Designing a minibinder against UPF0102 protein AUR04nite_35040

Target, from Micrococcaceae: MSKTEQQLLGDRGEQAATDFLRQRGYTILDRNWRCKSGELDLIVQDAVGRYIGVEVKTRSSKRYGTGFEAVNSAKYRRLQRLMILWGKSHQTYIAQVRIDVVEVYVLVQGGIVIEHLEDVRS

Starting binder: DVFALLLRLLRDDPDPRYPRLAEDGPRSTFPGEFKGPRDEATIEAQAREAYEVFREIMRERERRRR

Modelled complex:
């Protein structure tokens, strides 16, 4: 898969995750937030006001047999730190960090299959 | 059955409602970008691909539990 195709696939996956989360009642607070320490794919808020960092993982269905790697404890801790930094930069105190994963399979024939993993931990 | 659900989603020009394909299973939708009639072979191929992805996700879940 070319670099341009990988970029387009990732863009499709992120948009699908955004649409999915909106439809499930989440508010999209930020997308592709970056700082010196790293990046967050999505920051959302649920109906009761909880702040959630969302990692979006995307692949074409041609590669679904390899599965998605879990968020290991190092990645999880990094995402937690990034959420706190996001909160500081937006004058928002995040009492508890919740991290979700949205796995997006973009089908070659068209269509999307989505798995939403809530409150993942190491 | 999951394959029948996928065929219905494809035939109804689905919007992004993301119905579950099975209890506690993944969700699916199909793009609303197709603007003309589609032949049955294409619809079936799309449903078959989505079904294969569904099956792989469920197999991976079983492996993670075991």
């Amino acid at each position: 898969m070319s670099k341009t195709e990988q970029q387009l696939l990732g863009d499709r996956g992120e948009q699908a995750a955004t649409d999915f989360l909106r439809q499930r009642g989440y508010t999209i607070l930020d997308r592709n937030w970056r700082c010196k320490s790293g990046e967050l794919d999505l920051i959302v808020q649920d109906a009761v006001g909880r702040y959630i960092g969302v990692e979006v993982k995307t692949r074409s269905s041609k590669r679904y047999g390899t599965g998605f790697e879990a968020v290991n404890s190092a990645k999880y801790r990094r995402l937690q730190r990034l959420m706190i930094l996001w909160g500081k930069s937006h004058q928002t105190y995040i009492a508890q960090v919740r991290i979700d994963v949205v796995e997006v399979y973009v089908l070659v024939q068209g269509g999307i299959v989505i798995e939403h993993l809530e409150d993942v931990r190491s | 059955d999951v394959f029948a659900l996928l065929l219905r989603l494809l035939r109804d020009d689905p919007d992004p409602r993301y119905p579950r394909l099975a209890e506690d299973g993944p969700r699916s939708t199909f793009p609303g970008e197709f603007k003309g009639p589609r032949d049955e072979a294409t619809i079936e191929a799309q449903a078959r691909e989505a079904y294969e992805v569904f099956r792989e996700i469920m197999r991976e879940r079983e492996r993670r539990r075991r």

All structures and binding outcomes here are computational estimates, and none has been measured.

(1) The P16G+F30Y+E33P change to the binder seems to help predicted binding. On strand 2, F30 has no steady contact, whereas Y30 lies against target F20 and R24, hydrogen-bonds to R24 and pairs its backbone with I114. In the loops, P33 gains contact with target I112, while G16 loses proline's backbone bond to target Q23. The added hydroxyl plausibly helps, but no replacement is isolated. This variant becomes the reference, the best design so far.

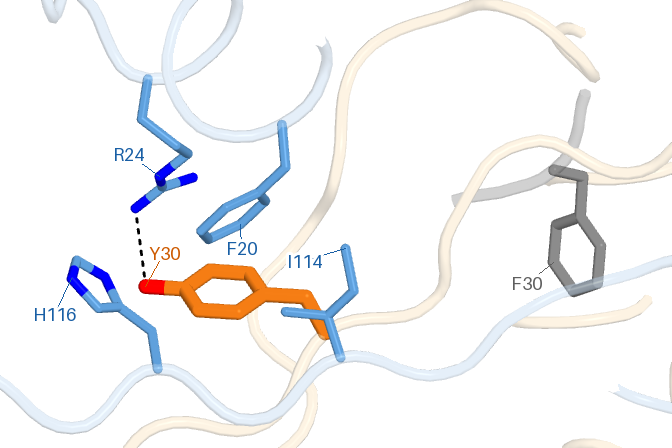
F30Y near target F20, R24 and I114, the old binder overlaid on the new pose, with the old side chain gray, the new orange and target residues blue. Throughout, dashed lines are the polar contacts of just the one model drawn; a bond that most other predictions lack is treated as absent in the text.

(2) G32R+P33Y+E49Y on the target: probable severe impairment, with no reliable bound structure predicted. In the reference, G32 pairs its backbone with target I112, P33 rests on that residue, and E49 of helix 2 hydrogen-bonds to target S61 and the backbone of V108 and Q109. Added bulk could disturb either region. The reference stands.

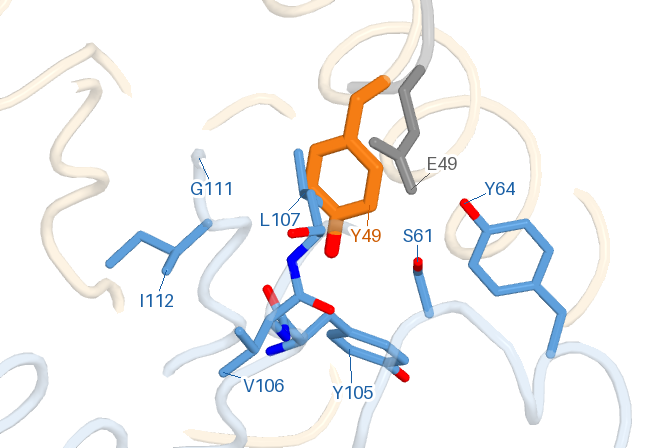
E49Y overlaid on the earlier pose, near target S61, Y64, Y105 and L107.

(3) Engineered into the reference, E56N is predicted to preserve binding. Both side chains lie against target Y64 from helix 2, suggesting that this contact needs no negative charge. New contacts from binder V53 to target S61 and binder E60 to target G65 bring no clear benefit, and E56 is kept.

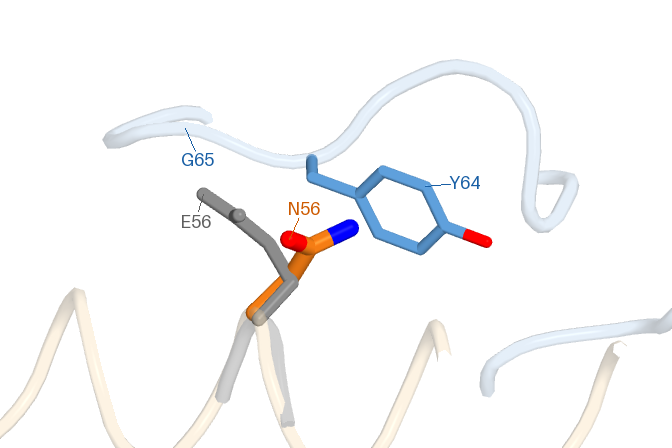
E56N beside target Y64 and G65.

(4) The computed affinity of the R64M variant, set against the reference, comes out even. Binder R64, on helix 2, only grazes target G67, and methionine finds no lasting partner. The position appears peripheral, and arginine stays.

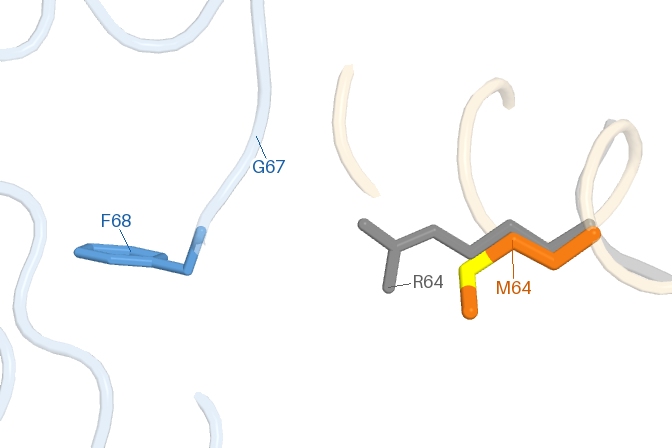
R64M near target G67 and F68.

(5) With R20W+G32F+F34I, predicted binding gets much worse, and the complex cannot be modelled with confidence. In the reference, R20 of strand 1 sits near the like-charged target R24, and loop residue F34 brushes target G110. G32, which pairs with target I112, has now been enlarged in both trials that lose the pose. It may have little room, although it is never replaced alone. All three replacements are dropped.

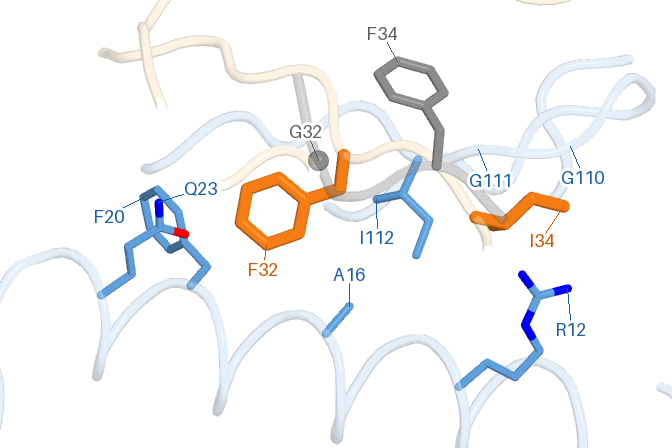
G32F and F34I near target A16, F20, G110, G111 and I112.

(6) The Y30D+A45E+E60Y change seems to hurt badly, leaving no dependable predicted complex. Aspartate removes the ring that covers target F20 and R24. On helix 2, the small A45, which sits against target Q109, becomes larger and charged, while the replaced E60 only skims target G65 to G67. The blame cannot be divided from this trial, and the reference is retained.

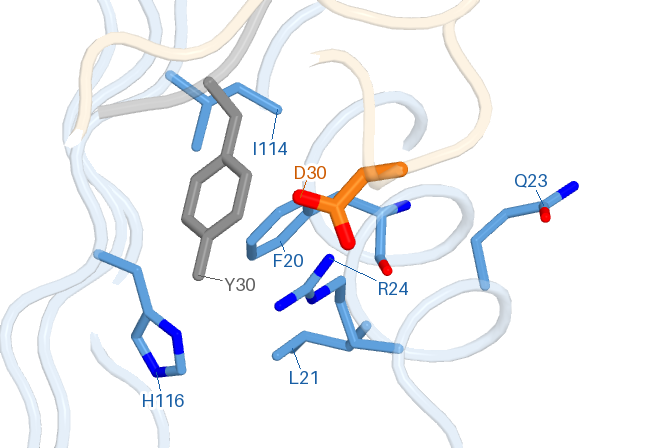
Y30D overlaid on the earlier pose, near target F20, R24 and I114.

(7) Y30K on the target: probable severe impairment, again without a credible pose. This replacement alone is enough to undo the predicted complex. Lysine lacks a flat face for target F20 and would bring a positive charge toward target R24. Since the starting phenylalanine supports a pose and neither charged variant does, the site appears to favor an uncharged aromatic residue. Y30 remains.

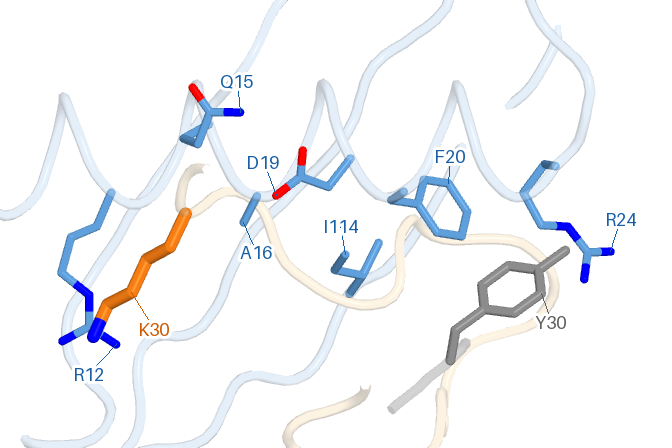
Y30K overlaid on the earlier pose, near target D19, F20, R24 and I114.

(8) Introduced into the reference, K35R is expected to leave binding unchanged. This loop lysine makes a backbone hydrogen bond with target G110, whereas arginine has only glancing contact with G110 and D19. That bond appears dispensable, but nothing is gained and K35 is kept.

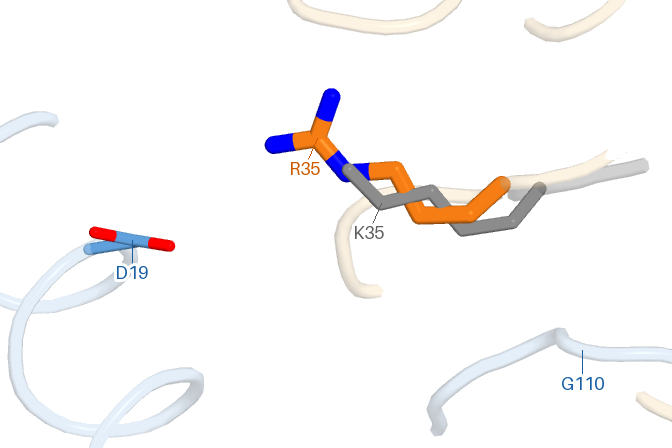
K35R near target D19 and G110.

(9) The predicted affinity of the P31L variant comes out far ahead of the reference. The contacts explain little: proline grazes target I112, and leucine grazes I112 and V113. Binder Y18 gains contact with target D19, while binder Q46 loses its bond to the backbone of target Q109. Position 31 lies on strand 2, between two residues that pair with the target's backbone, so removing proline, which lacks an amide hydrogen and distorts sheets, may steady the strand. P31L is carried forward.

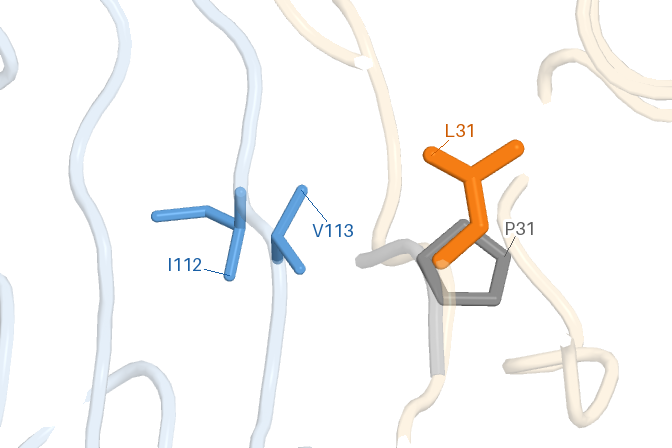
P31L beside target I112 and V113.

(10) When it comes to P19H, modelled binding gets better. Neither residue makes steady contact with the target from this position on strand 1. However, neighboring Y18 gains a backbone hydrogen bond to target Q23, and binder Q46 bonds to the backbone of target Q109 and G110. The benefit is presumably indirect, perhaps again from relieving a strand of proline. P19H joins the reference.

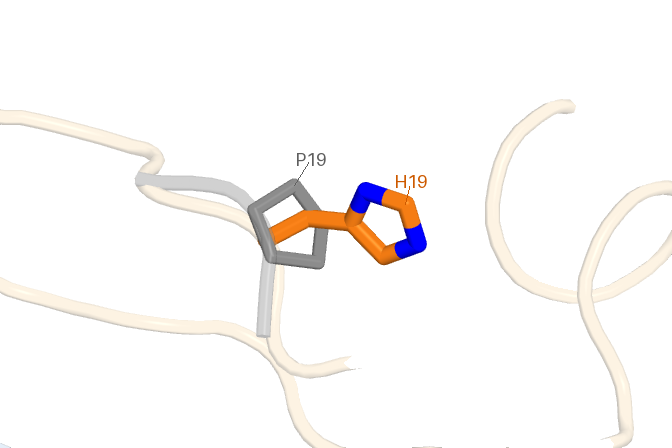
P19H, with no target residue close enough to be drawn.

(11) The E49D change seems to do nothing to predicted binding. The shorter acid keeps its hydrogen bonds to target S61 and the V108 backbone but no longer reaches Q109. Binder A45 and Q46 also lose contacts with that target loop, while binder F34 meets Q109 and binder Y18 bonds to the backbone of target A16. These shifts may offset one another, and E49 stays.

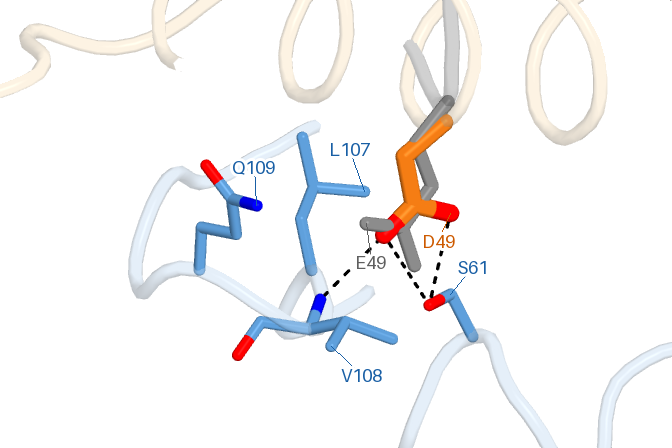
E49D near target S61, L107, V108 and Q109.

(12) V53R on the target: probably no net effect. Valine, on helix 2, lies against target Y64, Y105 and V113; arginine keeps the last two and trades Y64 for L107. Its aliphatic stem can plausibly stand in for valine on this nonpolar patch. Nearby, binder E49 exchanges its bond to target S61 for one to the G110 backbone. V53 is retained.

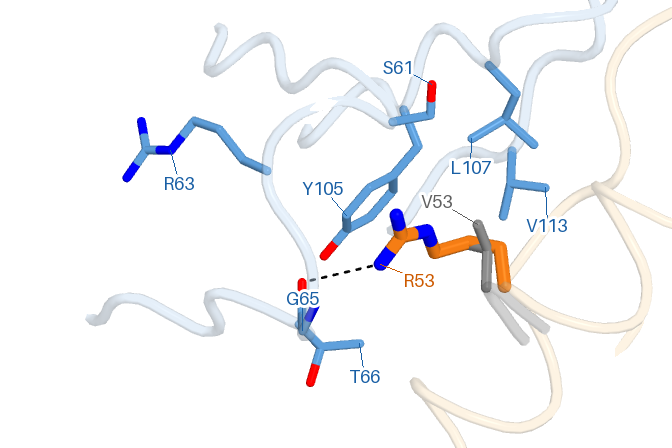
V53R near target Y105, L107 and V113.

(13) Built into the reference, R27H+L31I+K35T is predicted to preserve binding. On strand 2, H27 still rests on target L117 but gives up arginine's salt bridge to E115, and I31 touches the target as lightly as leucine. In the loop, T35 adds a hydrogen bond to the backbone of target G111. The salt bridge is either dispensable or compensated here. None of these is adopted.

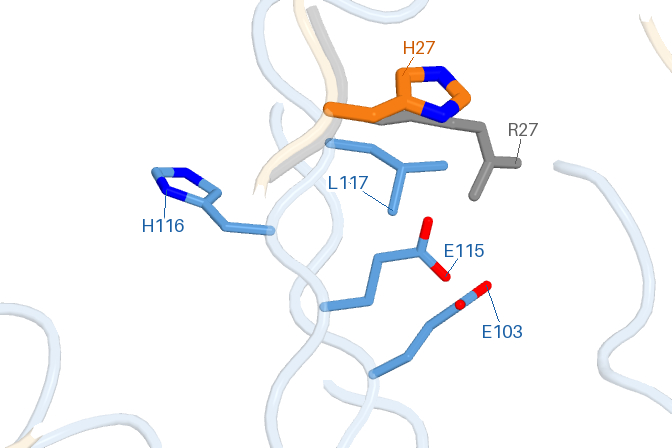
R27H near target E103, E115, H116 and L117.

(14) The computed affinity of the R27L+S28D+L31Y variant comes out far behind the reference. L27 keeps contact with target L117 and loses the E115 salt bridge, a loss tolerated in the preceding trial. D28 keeps its backbone pairing with target H116 but places a negative charge near E118. The bulkier Y31 only brushes the target, and binder Q46 loses hold of target G110. Repulsion and crowding are both plausible, but neither is isolated. The variant is discarded.

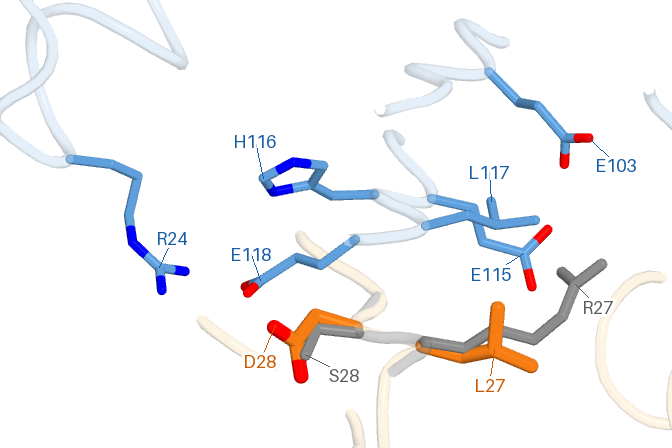
R27L and S28D near target E115, H116, L117 and E118.

(15) As for R20Q, predicted binding stays where it is. Glutamine removes the positive charge near target R24 without forming a lasting contact, and binder R64 loses a bond to the backbone of target F68. The repulsion seems to cost little, and R20 remains.

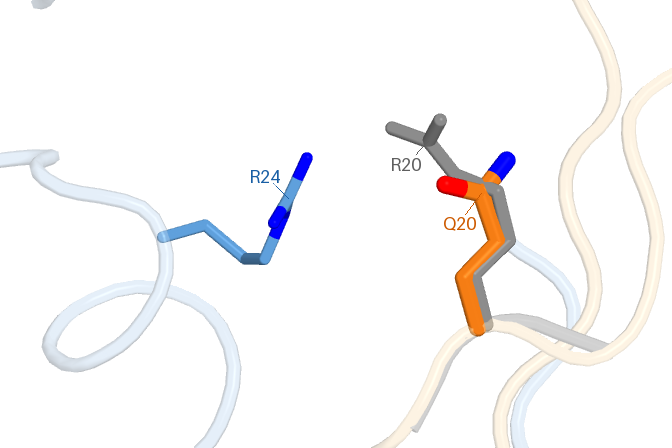
R20Q near target R24.

(16) The E49R change seems to make no difference to predicted binding. Arginine touches target V108 and hydrogen-bonds to Q109, but gives up glutamate's contacts with S61 and L107, while binder Q46 shifts its backbone partner from target Q109 and G110 to V108. Since both acids and a base serve, this site probably accepts varied polar contacts rather than a particular charge. E49 is kept.

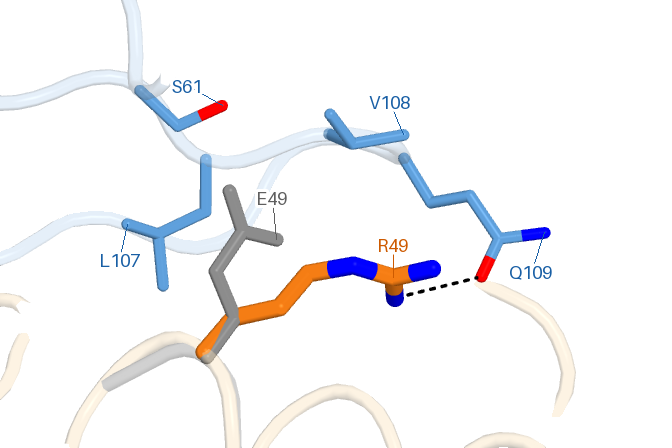
E49R near target S61, L107, V108 and Q109.

The best design overall carries P16G+P19H+F30Y+P31L+E33P and has a confidently modelled interface, with predicted binding far better than at the start.

Final binder: DVFALLLRLLRDDPDGRYHRLAEDGPRSTYLGPFKGPRDEATIEAQAREAYEVFREIMRERERRRR

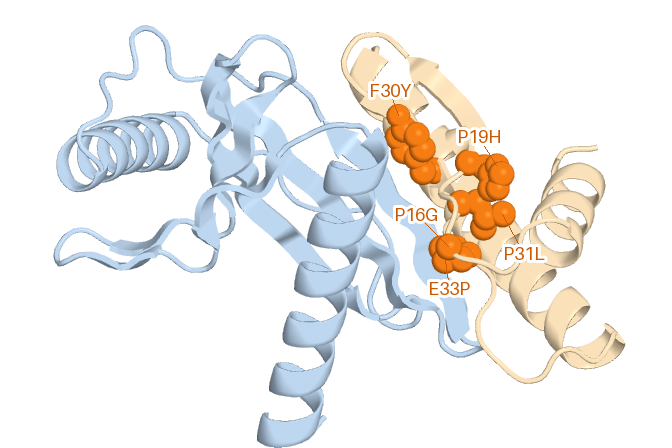
The final complex, with the target pale blue, the binder pale orange and side chains that differ from the start as orange spheres.

The predictions favor a binder that extends the target's sheet, pairing binder P26, S28, Y30 and G32 with the backbone of target E118, H116, I114 and I112. They favor an aromatic residue at 30, with tyrosine covering target F20 and bonding to R24, and Y18 lying alongside on target D19, F20 and Q23. Leucine at 31 and histidine at 19 do better than proline, apparently through the binder's conformation.

On helix 2, the modelled interface places hydrocarbon from binder V53 and I57 on target Y105, polar Q46 and E49 against the target loop from V108 to G110, and binder R61 in a salt bridge with target E115. Binder positions 49, 53 and 56 tolerate the single replacements tried without predicted gain. The clearest thing to avoid is lysine at 30. Aspartate there, bulk at 32, and an acid at 28 facing target E118 are also suspect, though each is tested only alongside other replacements.